# Nanobody edits against ADP-ribose pyrophosphatase

Target, ADP-ribose pyrophosphatase: MGRRCRMGEFPRPALTADAALVRHGDTGWEILLVKRGRPPFAGRWALPGGFVDEYEPPEDAARRELEEETGIRFDGPLALVGVYGGPGRDPRGWTVSVVFAGIADADDLGAATAGDDADDAAWHPLESVPDLAFDHADIVSDVRRWLGREQRV

Starting nanobody, numbered sequentially along the chain: EVQLVESGGGLVQPGGSLRLSCAASGFIDRIATVGWFRQAPGQEREFVALITIYGGITDYEDSAKGRFTISRDNAKNTVYLQMNSLKPEDTGVYFCAAIEYKEYVTEEYDYWGQGTQVTVSS

Folding the sequences together gives this model.
Amino acid sequence: MGRRCRMGEFPRPALTADAALVRHGDTGWEILLVKRGRPPFAGRWALPGGFVDEYEPPEDAARRELEEETGIRFDGPLALVGVYGGPGRDPRGWTVSVVFAGIADADDLGAATAGDDADDAAWHPLESVPDLAFDHADIVSDVRRWLGREQRV
Amino acid sequence: EVQLVESGGGLVQPGGSLRLSCAASGFIDRIATVGWFRQAPGQEREFVALITIYGGITDYEDSAKGRFTISRDNAKNTVYLQMNSLKPEDTGVYFCAAIEYKEYVTEEYDYWGQGTQVTVSS
């Protein structure tokens, strides 16, 4: 087991990218979530997302992970919501997530289908999300604020 | 180097309570997460609960949620598992484990204690 020296080196967190895809459903705004199948937070819901691959732009990682985990290919605009790197946000180690949001047209999307690492994928009311993994409850609060700004155009 | 020492196990009747302690020593400044695991005879070790040292984020396996509480006493460098409403299926050896901060994420714990026996029977 090696320890990294911080002087003379560039410490690096693991980088993840998450996609907050929202749509206007019949009864209000909905957000696409996946149910985690493994610890940590097994049985809890989370934003679709995962680790950024070598040389992969974070926005591309968010789109890729969204499709891998939910079966939904979203090609529309993604906006940056924020960067989340509080120590301890991920019990597996030091992580930083770049979170993007997009607005889906309900007519353009099929049913969500859980991918390899998720037990389920589903649209949930944005105002009443289920119990969320990691710091994703804080992230969803920021998504709601972002969406409010988008609606003022 | 980090050393973990569990204590607080014992024999208890169903519905009873125990508080397990995990005392850490050594290079504890680099500990990111402390977890509790249990192993029943003839079974694989299974996750029970975890707490992140910064931020205090916790997670529990489903059967423990609502009955068990993980907490940390920063002054004593000790993590506790308060176990209430104990059931016979909670019987096993309980291990404390810790993950160090690294440049990569892992579900693999770096340090393990020797374990403390918890037996729930009438």
């Amino acid at each position: 087991m090696g320890r990294r020296c911080r002087m003379g080196e560039f410490p690096r967190p693991a980088l993840t990218a998450d996609a907050a895809l929202v749509r206007h459903g019949d009864t209000g705004w909905e957000i696409l979530l996946v149910k985690r199948g493994r610890p940590p937070f097994a049985g809890r819901w989370a934003l679709p997302g995962g680790f950024v691959d070598e040389y992969e732009p974070p926005e591309d990682a968010a789109r890729r992970e969204l499709e891998e985990e939910t079966g939904i290919r979203f090609d529309g605009p993604l906006a940056l919501v924020g960067v989340y790197g509080g120590p301890g946000r991920d019990p597996r180690g030091w992580t930083v997530s770049v979170v993007f949001a997009g607005i889906a047209d309900a007519d353009d999307l099929g049913a969500a289908t859980a991918g390899d690492d998720a037990d389920d994928a589903a649209w949930h009311p944005l105002e009443s999300v289920p119990d969320l993994a990691f710091d994703h409850a804080d992230i969803v609060s920021d998504v709601r604020r972002w969406l409010g700004r988008e609606q003022r155009v | 180097e980090v050393q973990l020492v569990e204590s607080g196990g014992g024999l208890v009747q169903p519905g009873g309570s125990l508080r397990l302690s995990c005392a850490a020593s050594g290079f504890i400044d680099r500990i990111a997460t402390v977890g509790w695991f249990r192993q029943a005879p003839g079974q694989e070790r299974e996750f029970v609960a975890l707490i992140t040292i910064y931020g205090g984020i916790t997670d529990y396996e489903d059967s423990a949620k609502g009955r068990f509480t993980i907490s940390r006493d920063n002054a004593k460098n000790t993590v506790y598992l308060q176990m209430n409403s104990l059931k016979p299926e909670d019987t096993g050896v309980y291990f404390c484990a810790a993950i160090e901060y690294k440049e990569y994420v892992t579900e693999e714990y770096d340090y393990w204690g020797q374990g403390t026996q918890v037996t729930v029977s009438s």

All structures and outcomes described here were predicted by a model, and none was measured experimentally.

## Gly55Tyr and Tyr101Gln

Gly55Tyr in CDR2 and Tyr101Gln in CDR3 were together predicted to be strongly deleterious. In the starting design, Gly55 had grazed target Pro87, and Tyr101 had grazed target Pro87 and Gly88. The candidate could not be placed reliably on the target, a result those faint contacts did not explain. The starting design remained the parent.

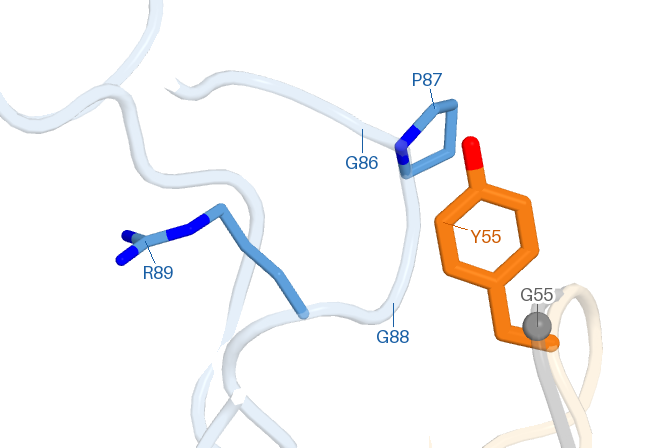
Gly55Tyr is shown near target residues Gly86 to Arg89, with the old side chain in gray, the new one in orange and the target in blue. In every panel, a dashed line is a polar contact in that particular model; the text goes by what most predictions agree on, which may be fewer bonds.

## Tyr54Arg and Val105Pro

With Tyr54Arg in CDR2 and Val105Pro in CDR3, the modelled interface improved. Arg54 lay against target Pro87, as the tyrosine had. Pro105 kept the valine's contacts with target Phe51 and Arg92 and exchanged Gly93 for Ala14 and Thr95. Binder Tyr101 also gained target Gly93 and Trp94, and binder Glu107 reached target Pro40.

The proline ring may have held CDR3 in a better-fitting shape, although neither edit was tried alone. This candidate became the parent.

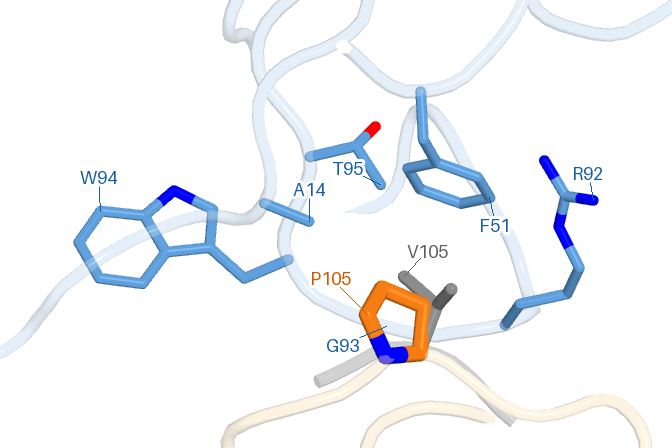
Val105Pro is shown among target Ala14, Phe51 and Arg92 to Thr95.

## Arg54Glu and Asp59Ile

The CDR2 pair Arg54Glu and Asp59Ile was predicted to be highly deleterious and was dropped. In the parent, Arg54 had touched target Pro87, while Asp59 had rested against target Phe41 and hydrogen-bonded to its backbone. No dependable binding mode emerged. Isoleucine cannot make that side-chain hydrogen bond, but the charge reversal at position 54 may also have contributed.

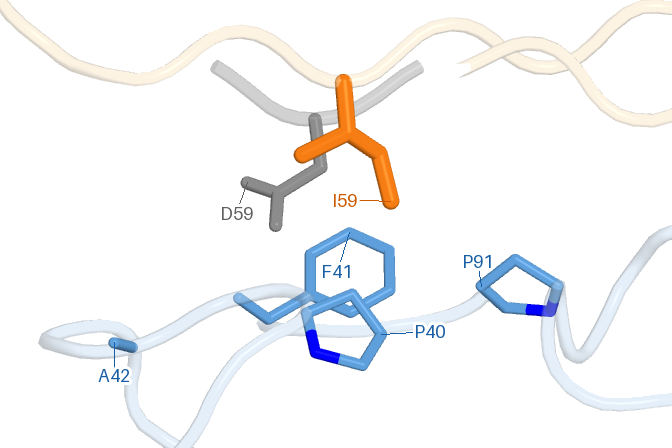
Asp59Ile is shown with target Pro40, Phe41, Ala42 and Pro91.

## Arg54Ile and Gly55Ala

The candidate carrying Arg54Ile and Gly55Ala was predicted to bind more weakly than the parent, which was retained. Ile54 preserved the contact with target Pro87. Binder Gly55 had formed a backbone hydrogen bond with that proline, whereas Ala55 leaned on target Gly88 instead. Glycine allows backbone angles that other residues resist, so even a methyl group may have disturbed this turn.

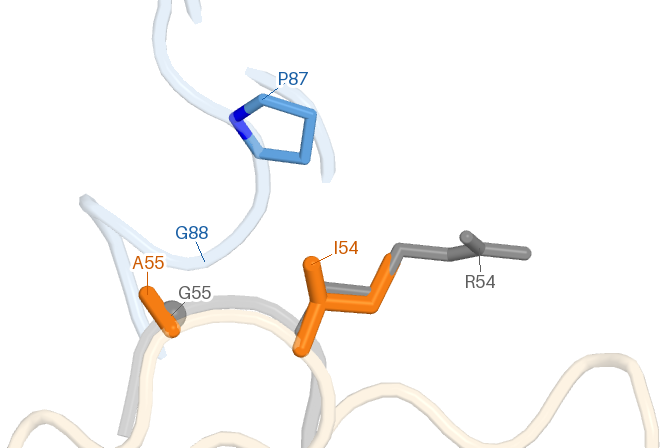
Gly55Ala and Arg54Ile are shown beside target Pro87 and Gly88.

## Asp59Lys and Glu103Gln

After Asp59Lys in CDR2 and Glu103Gln in CDR3, the modelled interface deteriorated severely. The parent's Asp59 had bonded to the backbone of target Phe41, and its Glu103 had formed a salt bridge with target Arg12. The candidate had no trustworthy pose and was discarded. Removing both acids and adding a lysine plausibly suited this arginine-rich surface poorly.

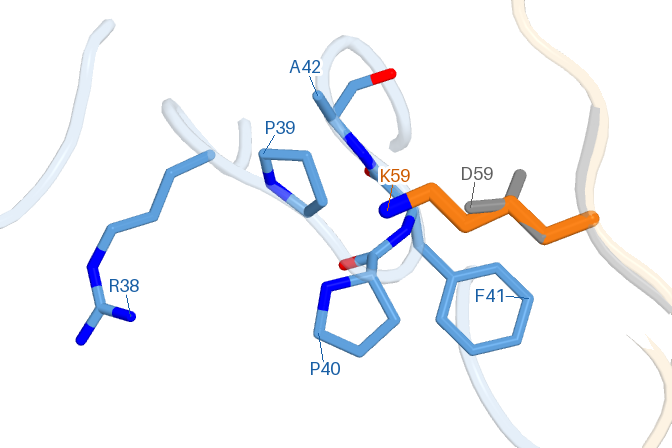
Asp59Lys is laid onto the parent's pose beside target residues Arg38 to Ala42.

## Gly55Leu and Asp59Trp

Combining Gly55Leu with Asp59Trp was predicted to be very deleterious. These edits replaced the CDR2 residues that had hydrogen-bonded to the target backbone at Pro87 and Phe41, respectively, and the nanobody's placement became uncertain. Added bulk, a less flexible turn or the missing carboxylate could each have been responsible. Neither edit was kept.

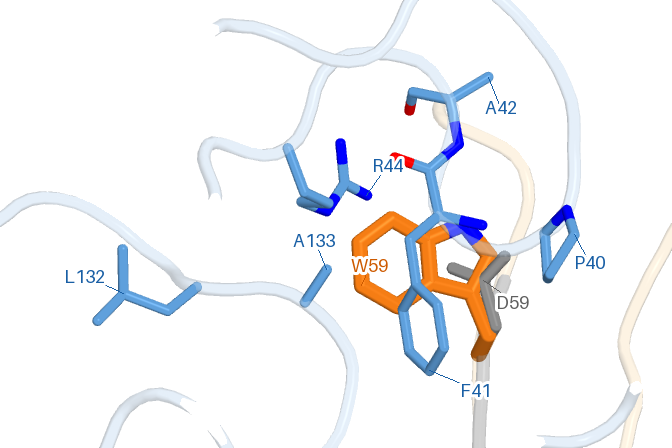
Asp59Trp is overlaid on the parent's pose with target Pro40, Phe41, Ala42, Arg44, Leu132 and Ala133.

## Leu50Val and Pro105Glu

Leu50Val in CDR2 and Pro105Glu in CDR3 gave a candidate predicted to bind far more weakly. Leu50 had contacted target Pro91, and Pro105 had nestled among target Ala14, Phe51, Arg92 and Thr95. A carboxylate may have been costly to bury in that partly nonpolar patch, but no reliable complex was obtained and the edits could not be judged separately. The parent stayed.

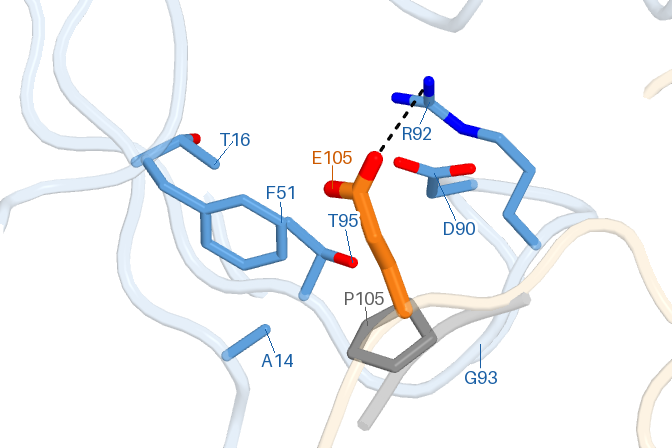
Pro105Glu is shown with target residues including Ala14, Phe51, Asp90, Arg92 and Thr95.

## Leu50Ile and Tyr101Trp

With Leu50Ile and Tyr101Trp, the modelled interface deteriorated sharply. Ile50 still met target Pro91, while Trp101 kept target Trp94 but lost Gly93. Binder Pro105 separated from target Thr95, binder Glu107 left target Pro40, and binder Glu103 approached the like-charged target Glu9. The larger indole ring may have displaced CDR3, though an effect of branching at position 50 could not be excluded. The candidate was set aside.

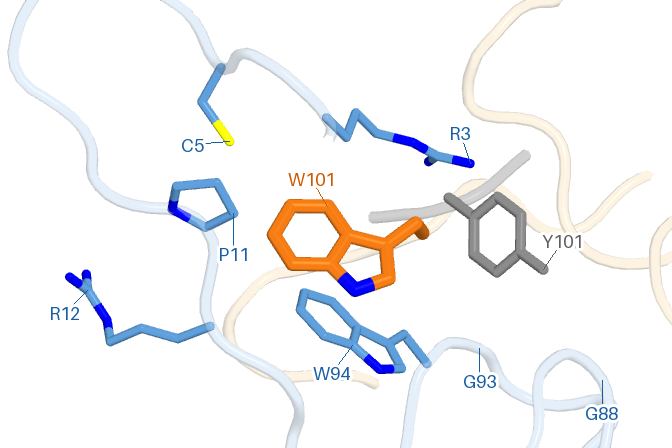
Tyr101Trp is shown with target residues including Pro11, Arg12, Gly93 and Trp94.

## Ile57Asn and Tyr101Phe

Ile57Asn in CDR2, paired with Tyr101Phe, was predicted to be deleterious. Ile57 had lain against target Phe41 and Arg89, whereas Asn57 hydrogen-bonded to the backbone of target Pro87 and Gly88. Phe101 retained target Trp94 but not Gly93.

Binder Glu107 gained a salt bridge with target Arg92, but binder Thr52 lost its hydrogen bond to target Gly88 and binder Arg54 came away from target Pro87. The new polar contacts apparently did not repay the losses, and the parent was unchanged.

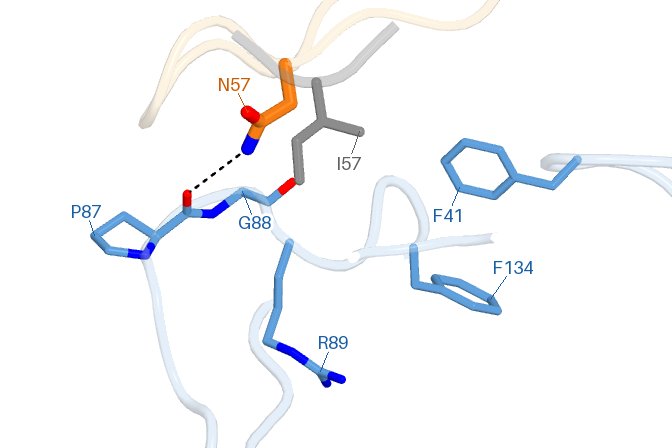
Ile57Asn is shown with target Phe41, Pro87, Gly88, Arg89 and Phe134.

## Thr33Ser and Ile99Arg

Thr33Ser in CDR1 and Ile99Arg in CDR3 led to much weaker predicted binding and were not adopted. Like the threonine, Ser33 touched target Pro91 and hydrogen-bonded to its backbone. Ile99 had only brushed target Pro91 and Arg92, while Arg99 pressed against Arg92. Binder Glu107 lost its packing with target Pro40 and Arg92, and binder Pro105 lost target Thr95. Setting one arginine beside another may have unsettled CDR3.

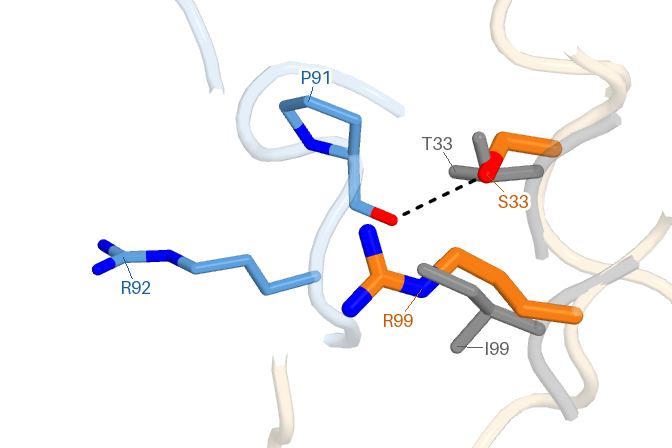
Thr33Ser and Ile99Arg are shown beside target Pro91 and Arg92.

## Pro105Ile and Thr106Val

The adjacent CDR3 edits Pro105Ile and Thr106Val were predicted to be strongly deleterious. Ile105 held on to target Ala14, Phe51 and Arg92 but traded Thr95 for Gly93. Thr106 had made a backbone hydrogen bond with target Arg92, which Val106 scarcely reached. Binder Tyr101 and Glu107 also lost target Gly93 and Pro40, respectively. Nonpolar character alone seemed insufficient here, perhaps because loop shape mattered too. The parent was retained.

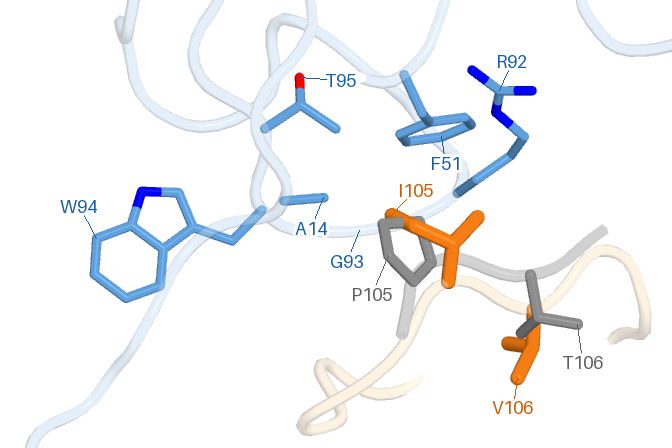
Pro105Ile and Thr106Val are shown among target Ala14, Phe51 and Arg92 to Thr95.

## Asp59Tyr and Glu103Val

When Asp59Tyr and Glu103Val were introduced, the modelled interface deteriorated greatly. They removed the carboxylates that had engaged the backbone of target Phe41 and the side chain of target Arg12, and no credible placement was found. Losing those polar anchors was a plausible cause, though their shares were unknown. Both edits were dropped.

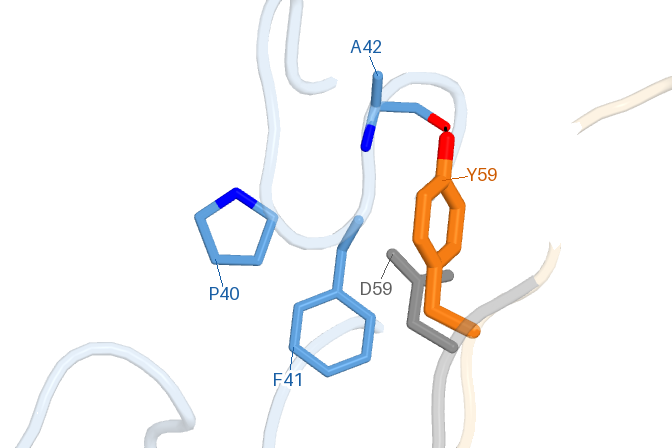
Asp59Tyr is shown next to target Pro40, Phe41 and Ala42.

## Ala32Val and Thr33Ser

The CDR1 edits Ala32Val and Thr33Ser were predicted to be beneficial. Ala32 had made no lasting target contact, but the larger Val32 reached target Gly93. Ser33 preserved both the packing and the hydrogen bond at target Pro91.

Elsewhere, binder Phe47 in the framework gained target Pro39, binder Ile99 settled against target Arg92, and binder Tyr101 exchanged target Gly93 for Pro11. Binder Pro105 lost target Thr95, and binder Thr106 lost its backbone bond to target Arg92. Valine may have filled a gap and shifted the neighbouring contacts, although it was not isolated. Both edits passed into the new parent.

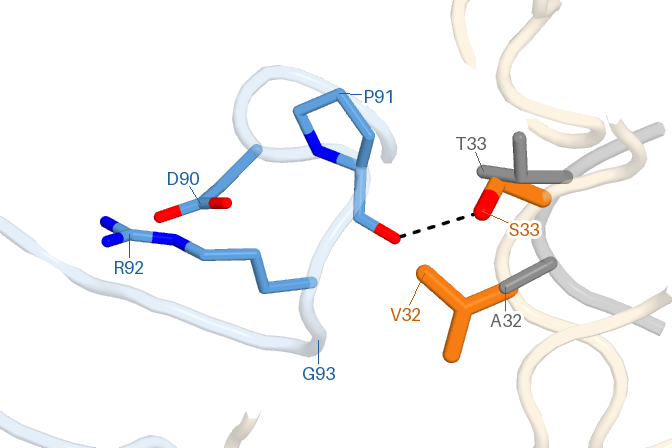
Ala32Val and Thr33Ser are shown along target residues Asp90 to Gly93.

## Val34Ile and Ile99Arg

With Val34Ile in CDR1 and Ile99Arg in CDR3, the nanobody was predicted to bind more weakly. Neither residue at position 34 engaged the target consistently. Arg99 kept the contact with target Arg92 and added a hydrogen bond to the backbone of target Pro91. Charge repulsion may have outweighed that bond, which would fit both candidates containing Arg99. The edits were not carried forward.

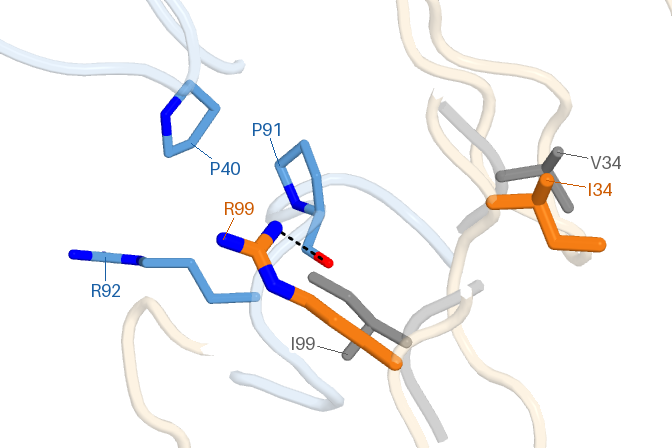
Ile99Arg and Val34Ile are shown with target Pro40, Pro91 and Arg92.

## Ile31Leu and Leu50Val

Ile31Leu in CDR1 and Leu50Val in CDR2 gave a candidate predicted to bind more tightly, and it became the parent. Position 31 had no persistent target contact before or after. Leu50 had touched target Pro40 and Pro91, and the shorter Val50 kept only Pro91, so the contacts did not explain the gain. The acceptance of valine here suggested that Pro105Glu had been the main liability in their earlier pairing, albeit on a different parent.

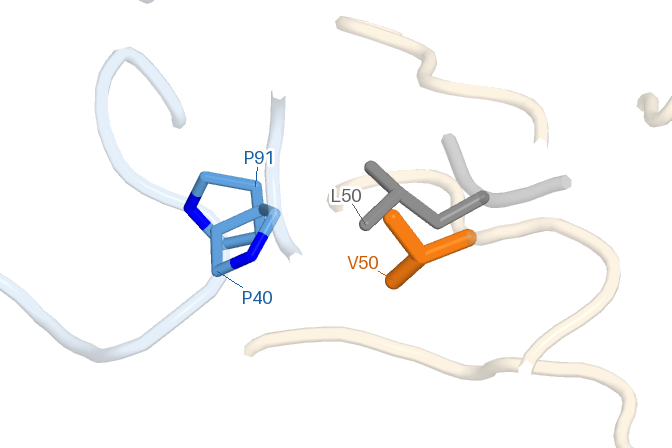
Leu50Val is shown beside target Pro40 and Pro91.

## Arg54Ile and Thr106Ser

Arg54Ile with Thr106Ser was predicted to be neutral, leaving the parent in place. Arg54 had contacted target Pro87 and shared a backbone hydrogen bond with target Gly88, whereas Ile54 lay against target Arg3. Ser106, like the threonine, only skimmed target Arg92. This tolerance of Ile54 pointed to Gly55Ala as the likelier problem when those two edits had been combined.

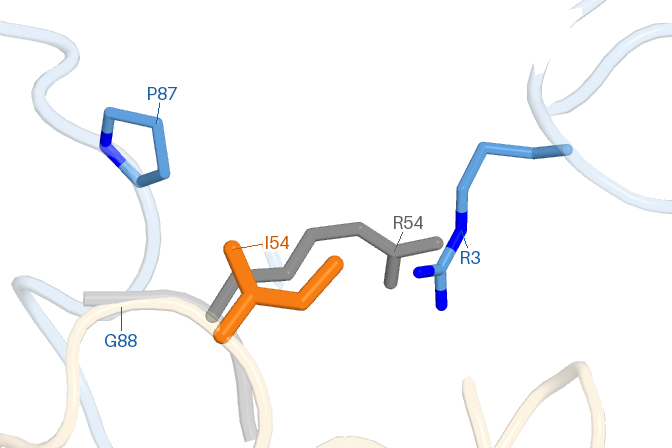
Arg54Ile is shown with target Arg3, Pro87 and Gly88.

## Arg54Asn and Glu107Trp

Arg54Asn and Glu107Trp left predicted binding about the same. Asn54 reproduced the arginine's contacts with target Pro87 and Gly88. In CDR3, Trp107 gave up the glutamate's salt bridges with target Arg36 and Arg38, stayed against Arg92, and added Pro39 and Pro40. Aromatic packing against the proline rings may have offset the lost charge pairs. The parent was kept.

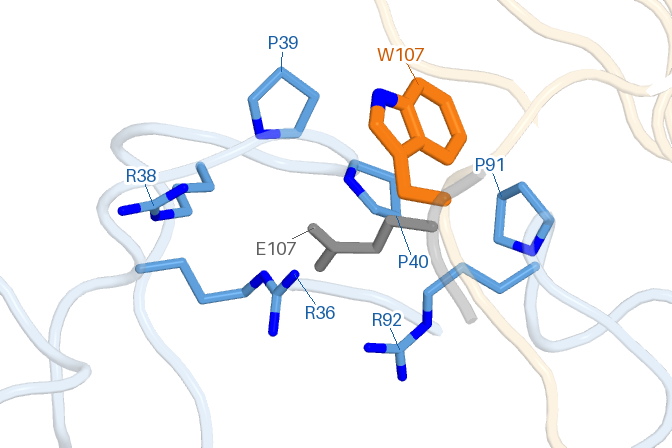
Glu107Trp is shown among target Arg36, Arg38, Pro39, Pro40, Pro91 and Arg92.

## Pro105Gln and Thr106Leu

Following Pro105Gln and Thr106Leu, the modelled interface deteriorated severely. Pro105 had contacted target Ala14, Phe51, Arg92 and Gly93, but Gln105 found no stable partner. Position 106, previously just grazing target Arg92, took over Phe51, Arg92 and Gly93 as a leucine. Binder Glu107 gained a backbone hydrogen bond with target Arg92, and binder Ile57 gained target Arg89. CDR3 appeared to have slipped by a residue, with leucine a poor substitute for proline. The candidate was discarded.

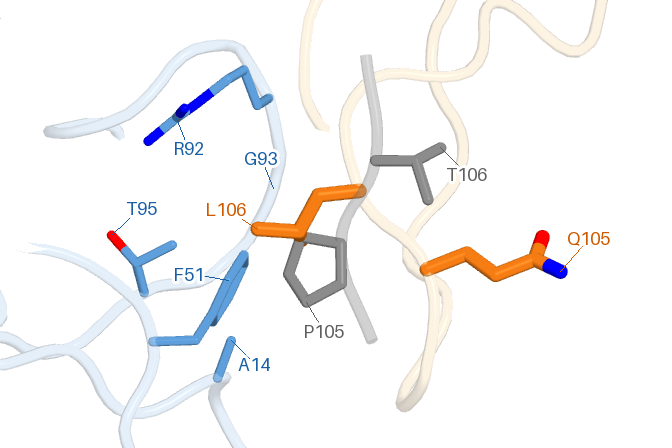
Pro105Gln and Thr106Leu are shown with target Ala14, Phe51, Arg92, Gly93 and Thr95.

## Ile31Leu, Ala32Val, Thr33Ser, Leu50Val, Tyr54Arg and Val105Pro together

The best design was the parent established by Ile31Leu and Leu50Val, which also carried Ala32Val, Thr33Ser, Tyr54Arg and Val105Pro. Its interface was modelled with confidence, and it was predicted to bind far more tightly than the starting nanobody.

Final sequence: EVQLVESGGGLVQPGGSLRLSCAASGFIDRLVSVGWFRQAPGQEREFVAVITIRGGITDYEDSAKGRFTISRDNAKNTVYLQMNSLKPEDTGVYFCAAIEYKEYPTEEYDYWGQGTQVTVSS

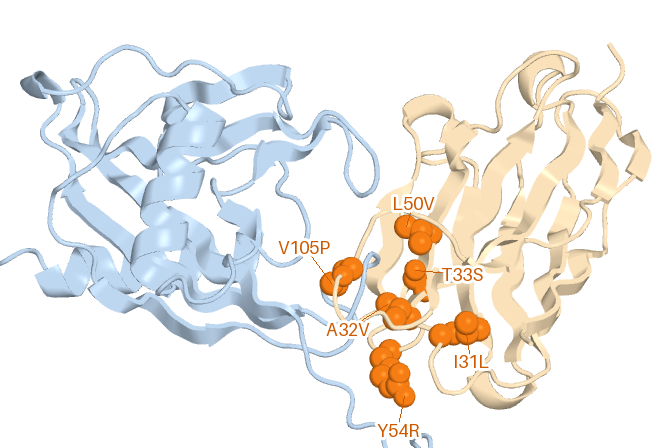
The whole final complex is shown with the target in pale blue, the binder in pale orange and the side chains that differ from the start as orange spheres.

The predictions favored a binder that fitted closely around the target loop from Pro87 to Trp94, mostly with small or medium side chains. The hydroxyls of binder Ser33 and Thr52 bonded to the target backbone at Pro91 and Gly88. Aliphatic binder residues Val32, Val50, Ile57 and Ile99 covered target Gly93, Pro91, Gly88 and Arg92, respectively.

Around that core, the preferred binder residues were proline at 105 against target Ala14 and Phe51, tyrosine at 101 against target Pro11 and Trp94 with a hydrogen bond to the Arg12 backbone, and aspartate at 59 for the backbone of target Phe41. Binder position 54 was more permissive, accepting arginine, isoleucine or asparagine. Position 107 could use either glutamate for the target's arginines or tryptophan for its prolines.

Because edits came in pairs, the cautions are inferences. The predictions disfavored every candidate that replaced binder Gly55, Asp59 or Tyr101, put arginine at 99, or exchanged Pro105 for glutamate, glutamine or isoleucine. Glu103 was only ever changed alongside Asp59, so its importance remained open. Overall, they favored preserving loop shape and close packing over adding bulk or hydrogen bonds that displaced existing contacts.